Reading a nanobody interface on PpsA

The binder covers a patch of helix and loop on phthiocerol synthesis polyketide synthase type I PpsA, from Cyanophyceae. The patch includes serines, acidic residues and exposed hydrophobic side chains. All structures and binding outcomes here come from computation, not measurement.

Target sequence: MSREKIEQWLTDRLASLLGVDREDIDLEKSIFTYGLDSSVALSLTGELEAMLGLELDPILFWEYPKISELSEYLVAELAQK

Starting nanobody: QVQLQESGGGLVQPGGSLRLSCAASGSLSRINIMGWYRQTPGNQRELVATITDGGATLYADSLKGRFTISRENAENTVYLQMNSLKPEDTAIYYCKYYDLQPGKRPLAYWGQGTQVTVSS

Modelled complex:
């Protein structure tokens, strides 16, 4: 699973949740600026765990709130799996 | 400051059930995650389950189906229902509270733990 594919998945998922186009999602903005709540963030963490086969911190999105930073972290975690 | 008080631990036979409770008090945040971790001697604490202020849940993959987390926000209390208990579930169970405020680093608070022992 490449960093680009993880970024793509996160971008598509966020755009879908917000009802916007992918072009409206900035990889360098905190996802919380889009108004997402804690329950959505925890649910996305669960989806990432299932997709990547990882155990992830429940506060993942508060530690890495930008898609760019989160994707970099996840690719590093996959390399160590 | 957040204080956490766990209860409901004890000795139970294999196949039995227990319900843990954790009451939070002090300076509680509107946006928070509460949950349960467990620890055996010589090992790191491992996630059991978490639940947000809005009720979304996340479980350790191996425990899904036997354990259920719930919460009562009016009393700031989280519960862990543990069914079909096995000797492997023997551990100290810790409550954890994450204070999640916009624009601030997350803060975490731990309870003192409650012992669960599954033995015939």
């Amino acid at each position: 699973m490449s960093r680009e594919k993880i970024e793509q998945w996160l971008t598509d998922r966020l755009a879908s949740l917000l009802g916007v186009d992918r072009e409206d999602i900035d990889l360098e903005k905190s996802i919380f600026t889009y108004g997402l709540d804690s329950s959505v963030a925890l649910s996305l963490t669960g989806e990432l765990e299932a997709m990547l086969g990882l155990e992830l911190d429940p506060i993942l999105f508060w530690e890495y709130p930008k898609i760019s930073e989160l994707s970099e972290y996840l690719v590093a975690e996959l390399a160590q799996k | 400051q957040v204080q956490l008080q766990e209860s409901g631990g004890g000795l139970v036979q294999p196949g039995g059930s227990l319900r843990l409770s954790c009451a939070a008090s002090g300076s509680l945040s509107r946006i928070n995650i509460m949950g349960w971790y467990r620890q055996t001697p010589g090992n790191q604490r491992e996630l059991v389950a978490t639940i947000t202020d809005g009720g979304a849940t996340l479980y350790a993959d191996s425990l899904k189906g036997r354990f259920t987390i719930s919460r009562e926000n009016a009393e700031n209390t989280v519960y862990l229902q543990m069914n079909s208990l096995k000797p492997e579930d023997t551990a100290i169970y810790y409550c954890k509270y994450y204070d999640l405020q916009p624009g601030k680093r997350p803060l975490a608070y731990w309870g003192q733990g409650t012992q669960v022992t599954v033995s015939s």

Numbering runs sequentially along each chain, without an antibody scheme. The target presents S38, S39, L42, T45, G46, E49 and W62 on helices, and D57, P58 and I59 on a loop. Each variant mutates the reference, the best nanobody so far, and is compared with it.

Variant 1. Problem: Binder G55 in CDR2 grazes target S39, while L100 in CDR3 packs against target I59 and W62. What do G55→Y and L100→G do? Solution: Predicted binding is much weaker, with no reliable pose. Losing leucine's hydrophobic contact or glycine's flexibility could each be responsible.

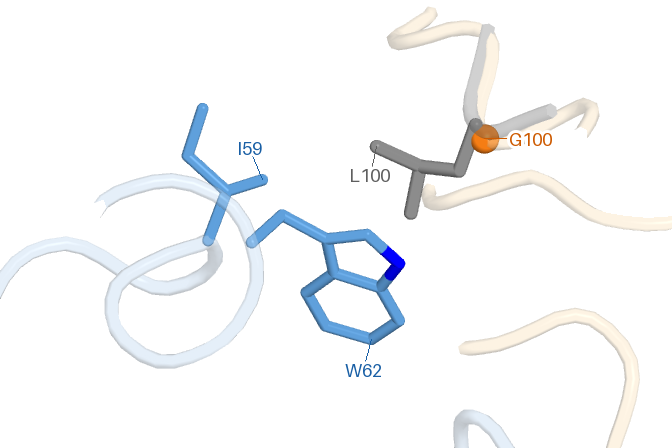
L100→G, overlaid on the reference pose, near target I59 and W62, with the old side chain gray, the new orange and the target blue. In every panel, a dashed line is a polar contact in that particular model; the text counts only contacts that most of the models share.

Variant 2. Problem: Binder A56 in CDR2 touches target S39, and P106 in CDR3 rests on target I59 and W62. How do A56→N and P106→W fare? Solution: The pair is expected to hurt greatly, and placement becomes uncertain. Both residues grow, so either may crowd the interface.

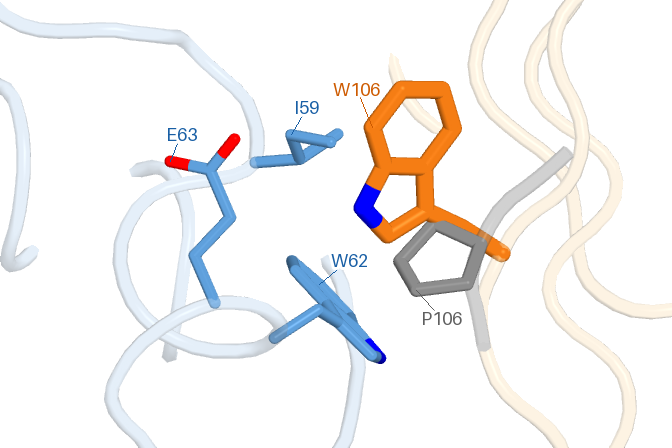
P106→W, overlaid on the reference pose, near target I59, W62 and E63.

Variant 3. Problem: Binder T50 in CDR2 lies against target P58, and L100 against target I59 and W62. What follows from T50→W with L100→M? Solution: This is a far poorer predicted binder, lacking a dependable pose. Tryptophan may be too large, or flexible methionine may fit less well.

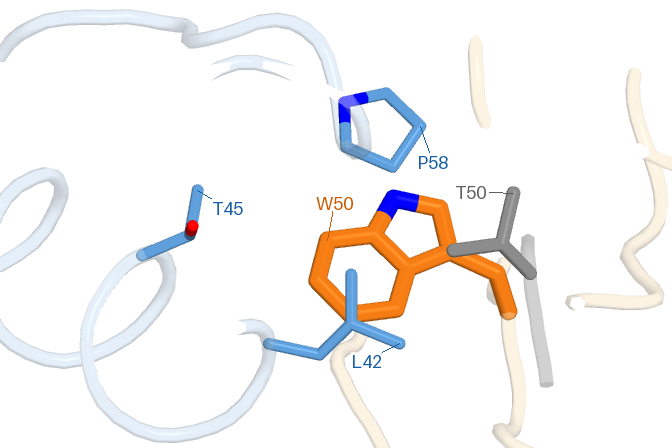
T50→W beside target L42, T45 and P58.

Variant 4. Problem: Binder L58 in CDR2 contacts target L42 and E49, and Y98 in CDR3 contacts target I59. What about L58→K with Y98→W? Solution: Predicted binding weakens sharply. Lysine keeps target L42 and forms a salt bridge with E49, while tryptophan keeps I59. These contacts alone do not explain the loss.

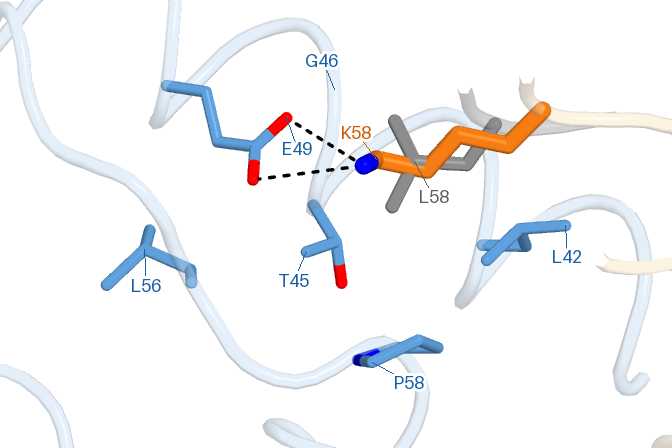
L58→K among target L42, E49 and P58.

Variant 5. Problem: Binder T52 in CDR2 packs against target S38, S39 and L42 and hydrogen-bonds to S39. What does T52→I do? Solution: It is predicted to weaken binding. Isoleucine retains the packing and reaches target W62, and binder L58 gains target P58. However, the bond to S39 disappears, as does binder D53's bond to target S38. The hydroxyl probably matters more than extra hydrophobic contact.

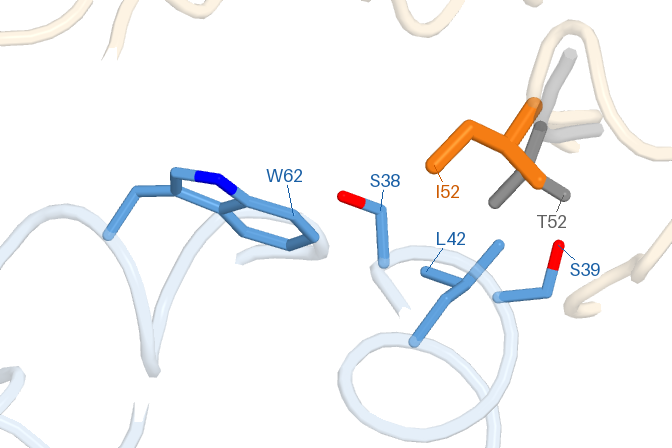
T52→I with target S38, S39, L42 and W62.

Variant 6. Problem: Binder I33 in CDR1 touches target W62, as does L100, which also meets I59. How do I33→S and L100→F compare? Solution: Predicted binding is far weaker, and no trustworthy pose emerges. Serine offers less hydrophobic surface and phenylalanine adds bulk, but their effects cannot be separated here.

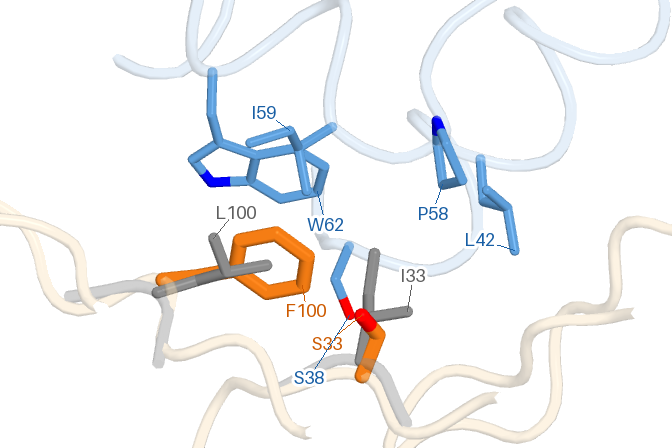
I33→S and L100→F, overlaid on the reference pose, near target I59 and W62.

Variant 7. Problem: Binder L58 reaches target L42 and E49. What happens with L58→V? Solution: The mutation is expected to hurt badly, leaving the pose unresolved. Valine is still hydrophobic, so leucine's length and shape probably count too.

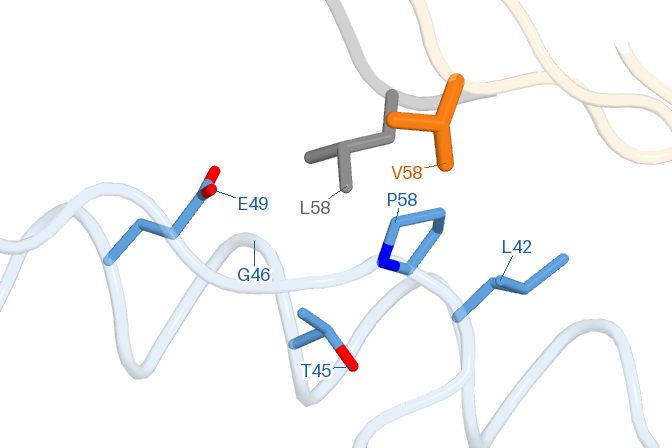
L58→V near target L42, E49 and P58.

Variant 8. Problem: Binder L58 sits against both hydrophobic L42 and acidic E49 on the target. What does L58→K do alone? Solution: Predicted binding is much weaker, this time without a credible pose. Lysine is therefore unfavorable even without the tryptophan of variant 4, perhaps because its charge sits poorly beside target L42.

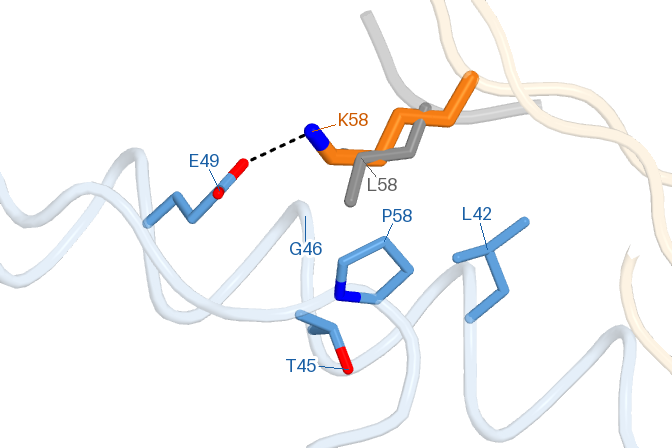
L58→K near target L42, G46 and E49.

Variant 9. Problem: Binder L100 spans target I59 and W62. How does its isomer fare in L100→I? Solution: The result is a much poorer predicted binder. Isoleucine keeps target W62 but loses I59, suggesting that where the side chain branches determines whether it reaches both.

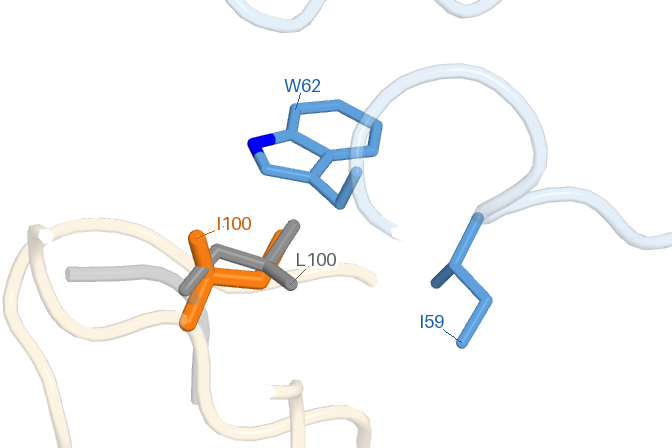
L100→I beside target I59 and W62.

Variant 10. Problem: Binder T52 contacts target S38, S39 and L42, and L58 contacts target L42 and E49. What do T52→I and L58→F yield? Solution: They are predicted to weaken binding greatly, with no reliable placement. T52→I alone costs less, so the aromatic ring probably adds a misfit.

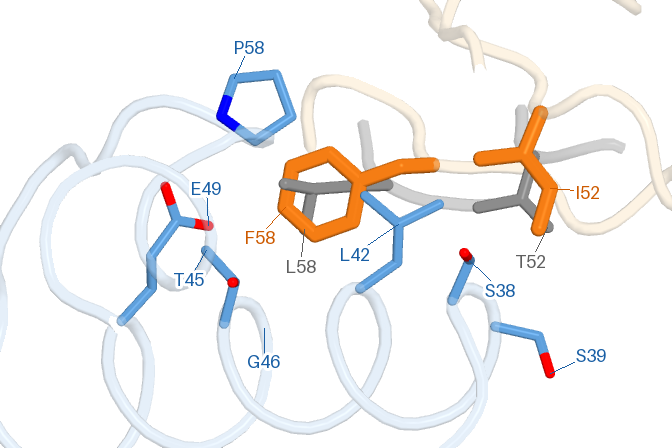
T52→I and L58→F near target S38, S39, L42 and E49.

Variant 11. Problem: Binder G54 in CDR2 only brushes target S39. What comes of G54→N? Solution: Predicted binding is weaker. Asparagine hydrogen-bonds to target S39 and binder Y98 gains a bond to target D57, but binder T52 stops packing on S39. The new bonds may come at the price of a distorted loop.

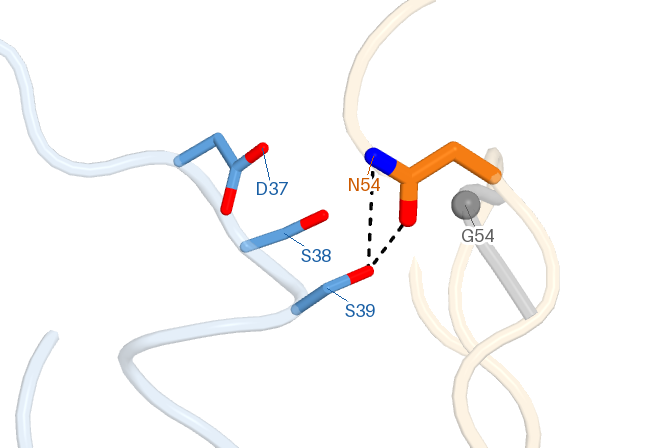
G54→N beside target D37, S38 and S39.

Variant 12. Problem: Binder L100 lies on target I59 and W62. What is the effect of L100→F alone? Solution: It is expected to hurt severely, and the pose is uncertain. A rigid ring apparently cannot match leucine's fit, which could suffice to explain variant 6.

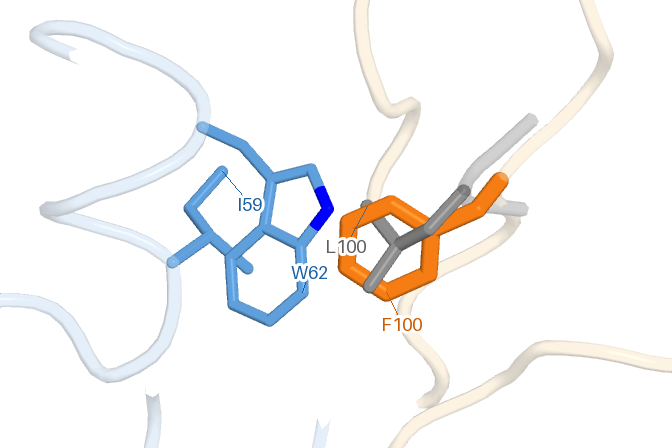
L100→F near target I59 and W62.

Variant 13. Problem: Binder I33 touches target W62, and D53 in CDR2 hydrogen-bonds to target S38. How do I33→F and D53→P perform? Solution: Predicted binding is far weaker, without a dependable pose. Proline lacks aspartate's bonding group and constrains the backbone, though phenylalanine's bulk could also be responsible.

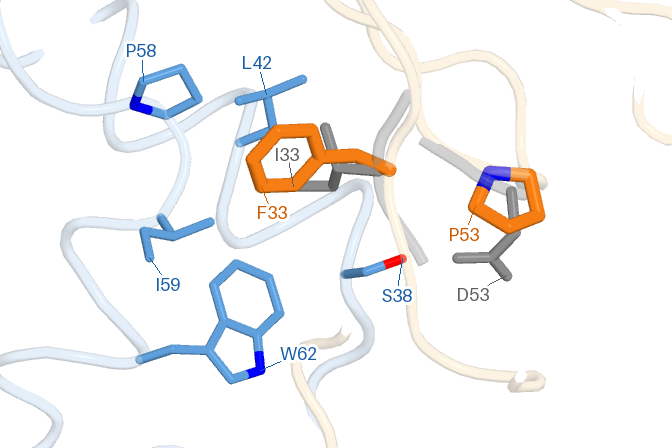
I33→F and D53→P, overlaid on the reference pose, near target S38 and W62.

Variant 14. Problem: Binder L100 meets target I59 and W62 with a branched aliphatic side chain. What does L100→W change? Solution: It gives a far poorer predicted binder that cannot be confidently placed. As with phenylalanine, shape seems to matter more than added hydrophobic area.

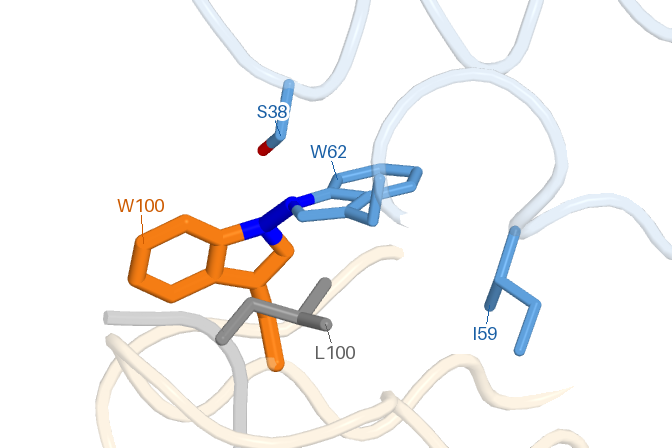
L100→W near target S38, I59 and W62.

Variant 15. Problem: Binder I33 and L100 share target W62, with L100 also on I59. What about I33→L with L100→F? Solution: Predicted binding again weakens greatly, with no convincing pose. L100→F does this by itself, so little can be inferred about leucine at binder position 33.

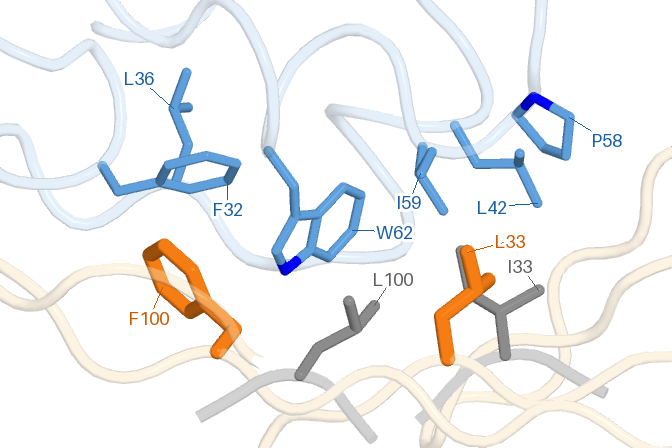
I33→L and L100→F near target P58, I59 and W62.

Variant 16. Problem: Binder A56 packs against target S39, and Y98 against target I59. What do A56→G and Y98→W do? Solution: The pair is predicted to strengthen binding, and both mutations enter the reference. Glycine's backbone hydrogen-bonds to target S39, while tryptophan stays on I59. Removing the methyl may let CDR2 approach more closely, and the larger ring may cover I59 better, but neither mutation is tested alone.

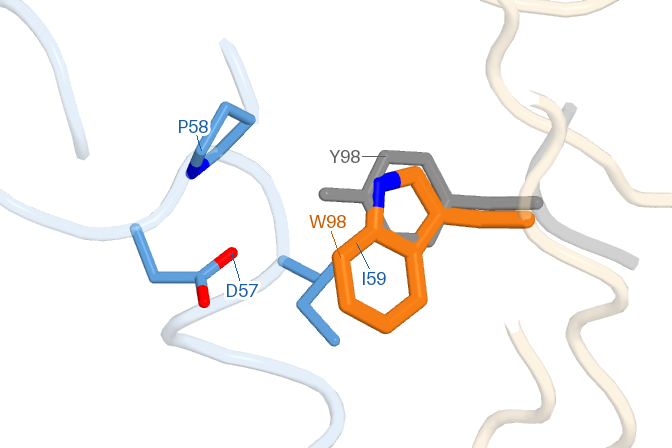
Y98→W beside target D57, P58 and I59.

Variant 17. Problem: In the new reference, binder L58 packs against target L42. How does L58→K fare here? Solution: Predicted binding is much weaker. Lysine touches target L42 and forms a salt bridge with E49, as in variant 4. An exposed ion pair may not repay the cost of stripping water from its charges and replacing leucine's fit.

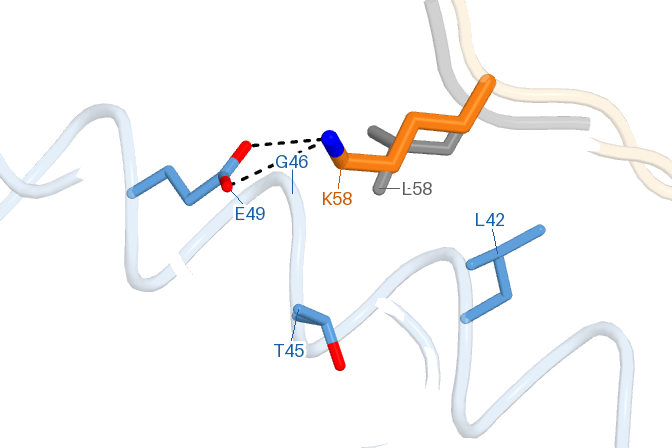
L58→K with target L42, T45, G46 and E49.

Variant 18. Problem: Binder T52 still packs against target S38, S39 and L42 and hydrogen-bonds to S39. What does T52→S do? Solution: Predicted binding is stronger, and the mutation is kept. Serine gives up packing on target L42 and S39, but stays against S38 and hydrogen-bonds to S38 and S39, including the S39 backbone. Binder L58 gains target P58. Without the methyl, the hydroxyl can probably settle into a better position.

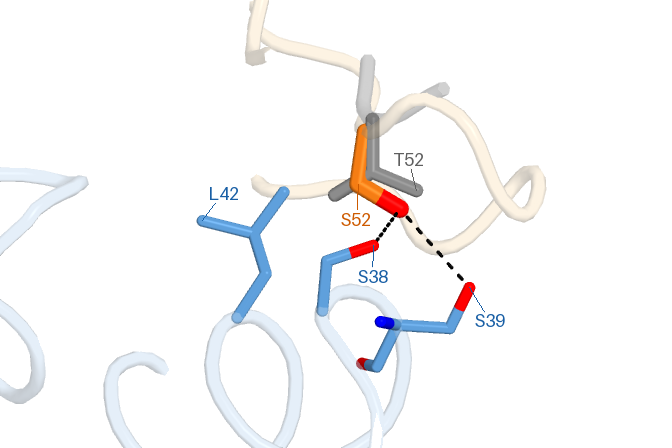
T52→S beside target S38, S39 and L42.

The best design combines T52→S, A56→G and Y98→W. It is a far better predicted binder than the start, with a confidently modelled interface.

Final nanobody: QVQLQESGGGLVQPGGSLRLSCAASGSLSRINIMGWYRQTPGNQRELVATISDGGGTLYADSLKGRFTISRENAENTVYLQMNSLKPEDTAIYYCKYWDLQPGKRPLAYWGQGTQVTVSS

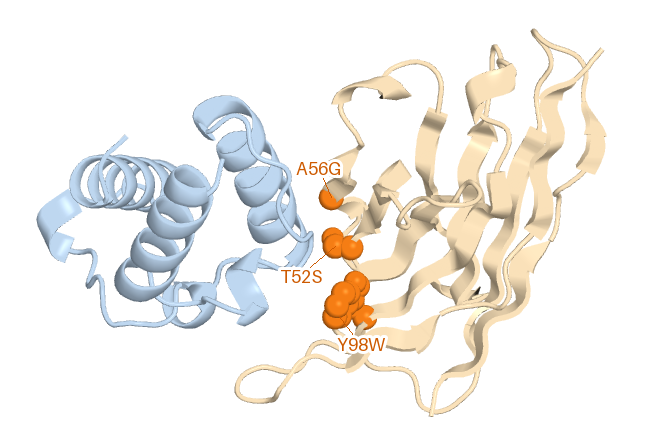
The final complex, with the target pale blue, the binder pale orange and side chains that differ from the start as orange spheres.

At target S38 and S39, the predictions favor a compact, polar CDR2. Binder S52 bonds to both, D53 bonds to S38, and the backbones of G54, G55 and G56 bond to S39. A small hydroxyl side chain suits position 52, while isoleucine there or asparagine at 54 is expected to hurt.

On the hydrophobic surface, the predictions favor precise shape. Binder L58 covers target L42 and P58, with framework L47 and CDR2 T50 also on P58. Binder L100 spans target I59 and W62, supported by W98 and P106 on I59 and I33 on W62. Leucine is preferred at binder positions 58 and 100, whereas the evidence at 33, 50, 53, 55, 56, 98 and 106 comes only from paired mutations. The predictions argue against isoleucine or aromatic rings at 100, valine at 58, and trading that leucine for a lysine salt bridge to target E49.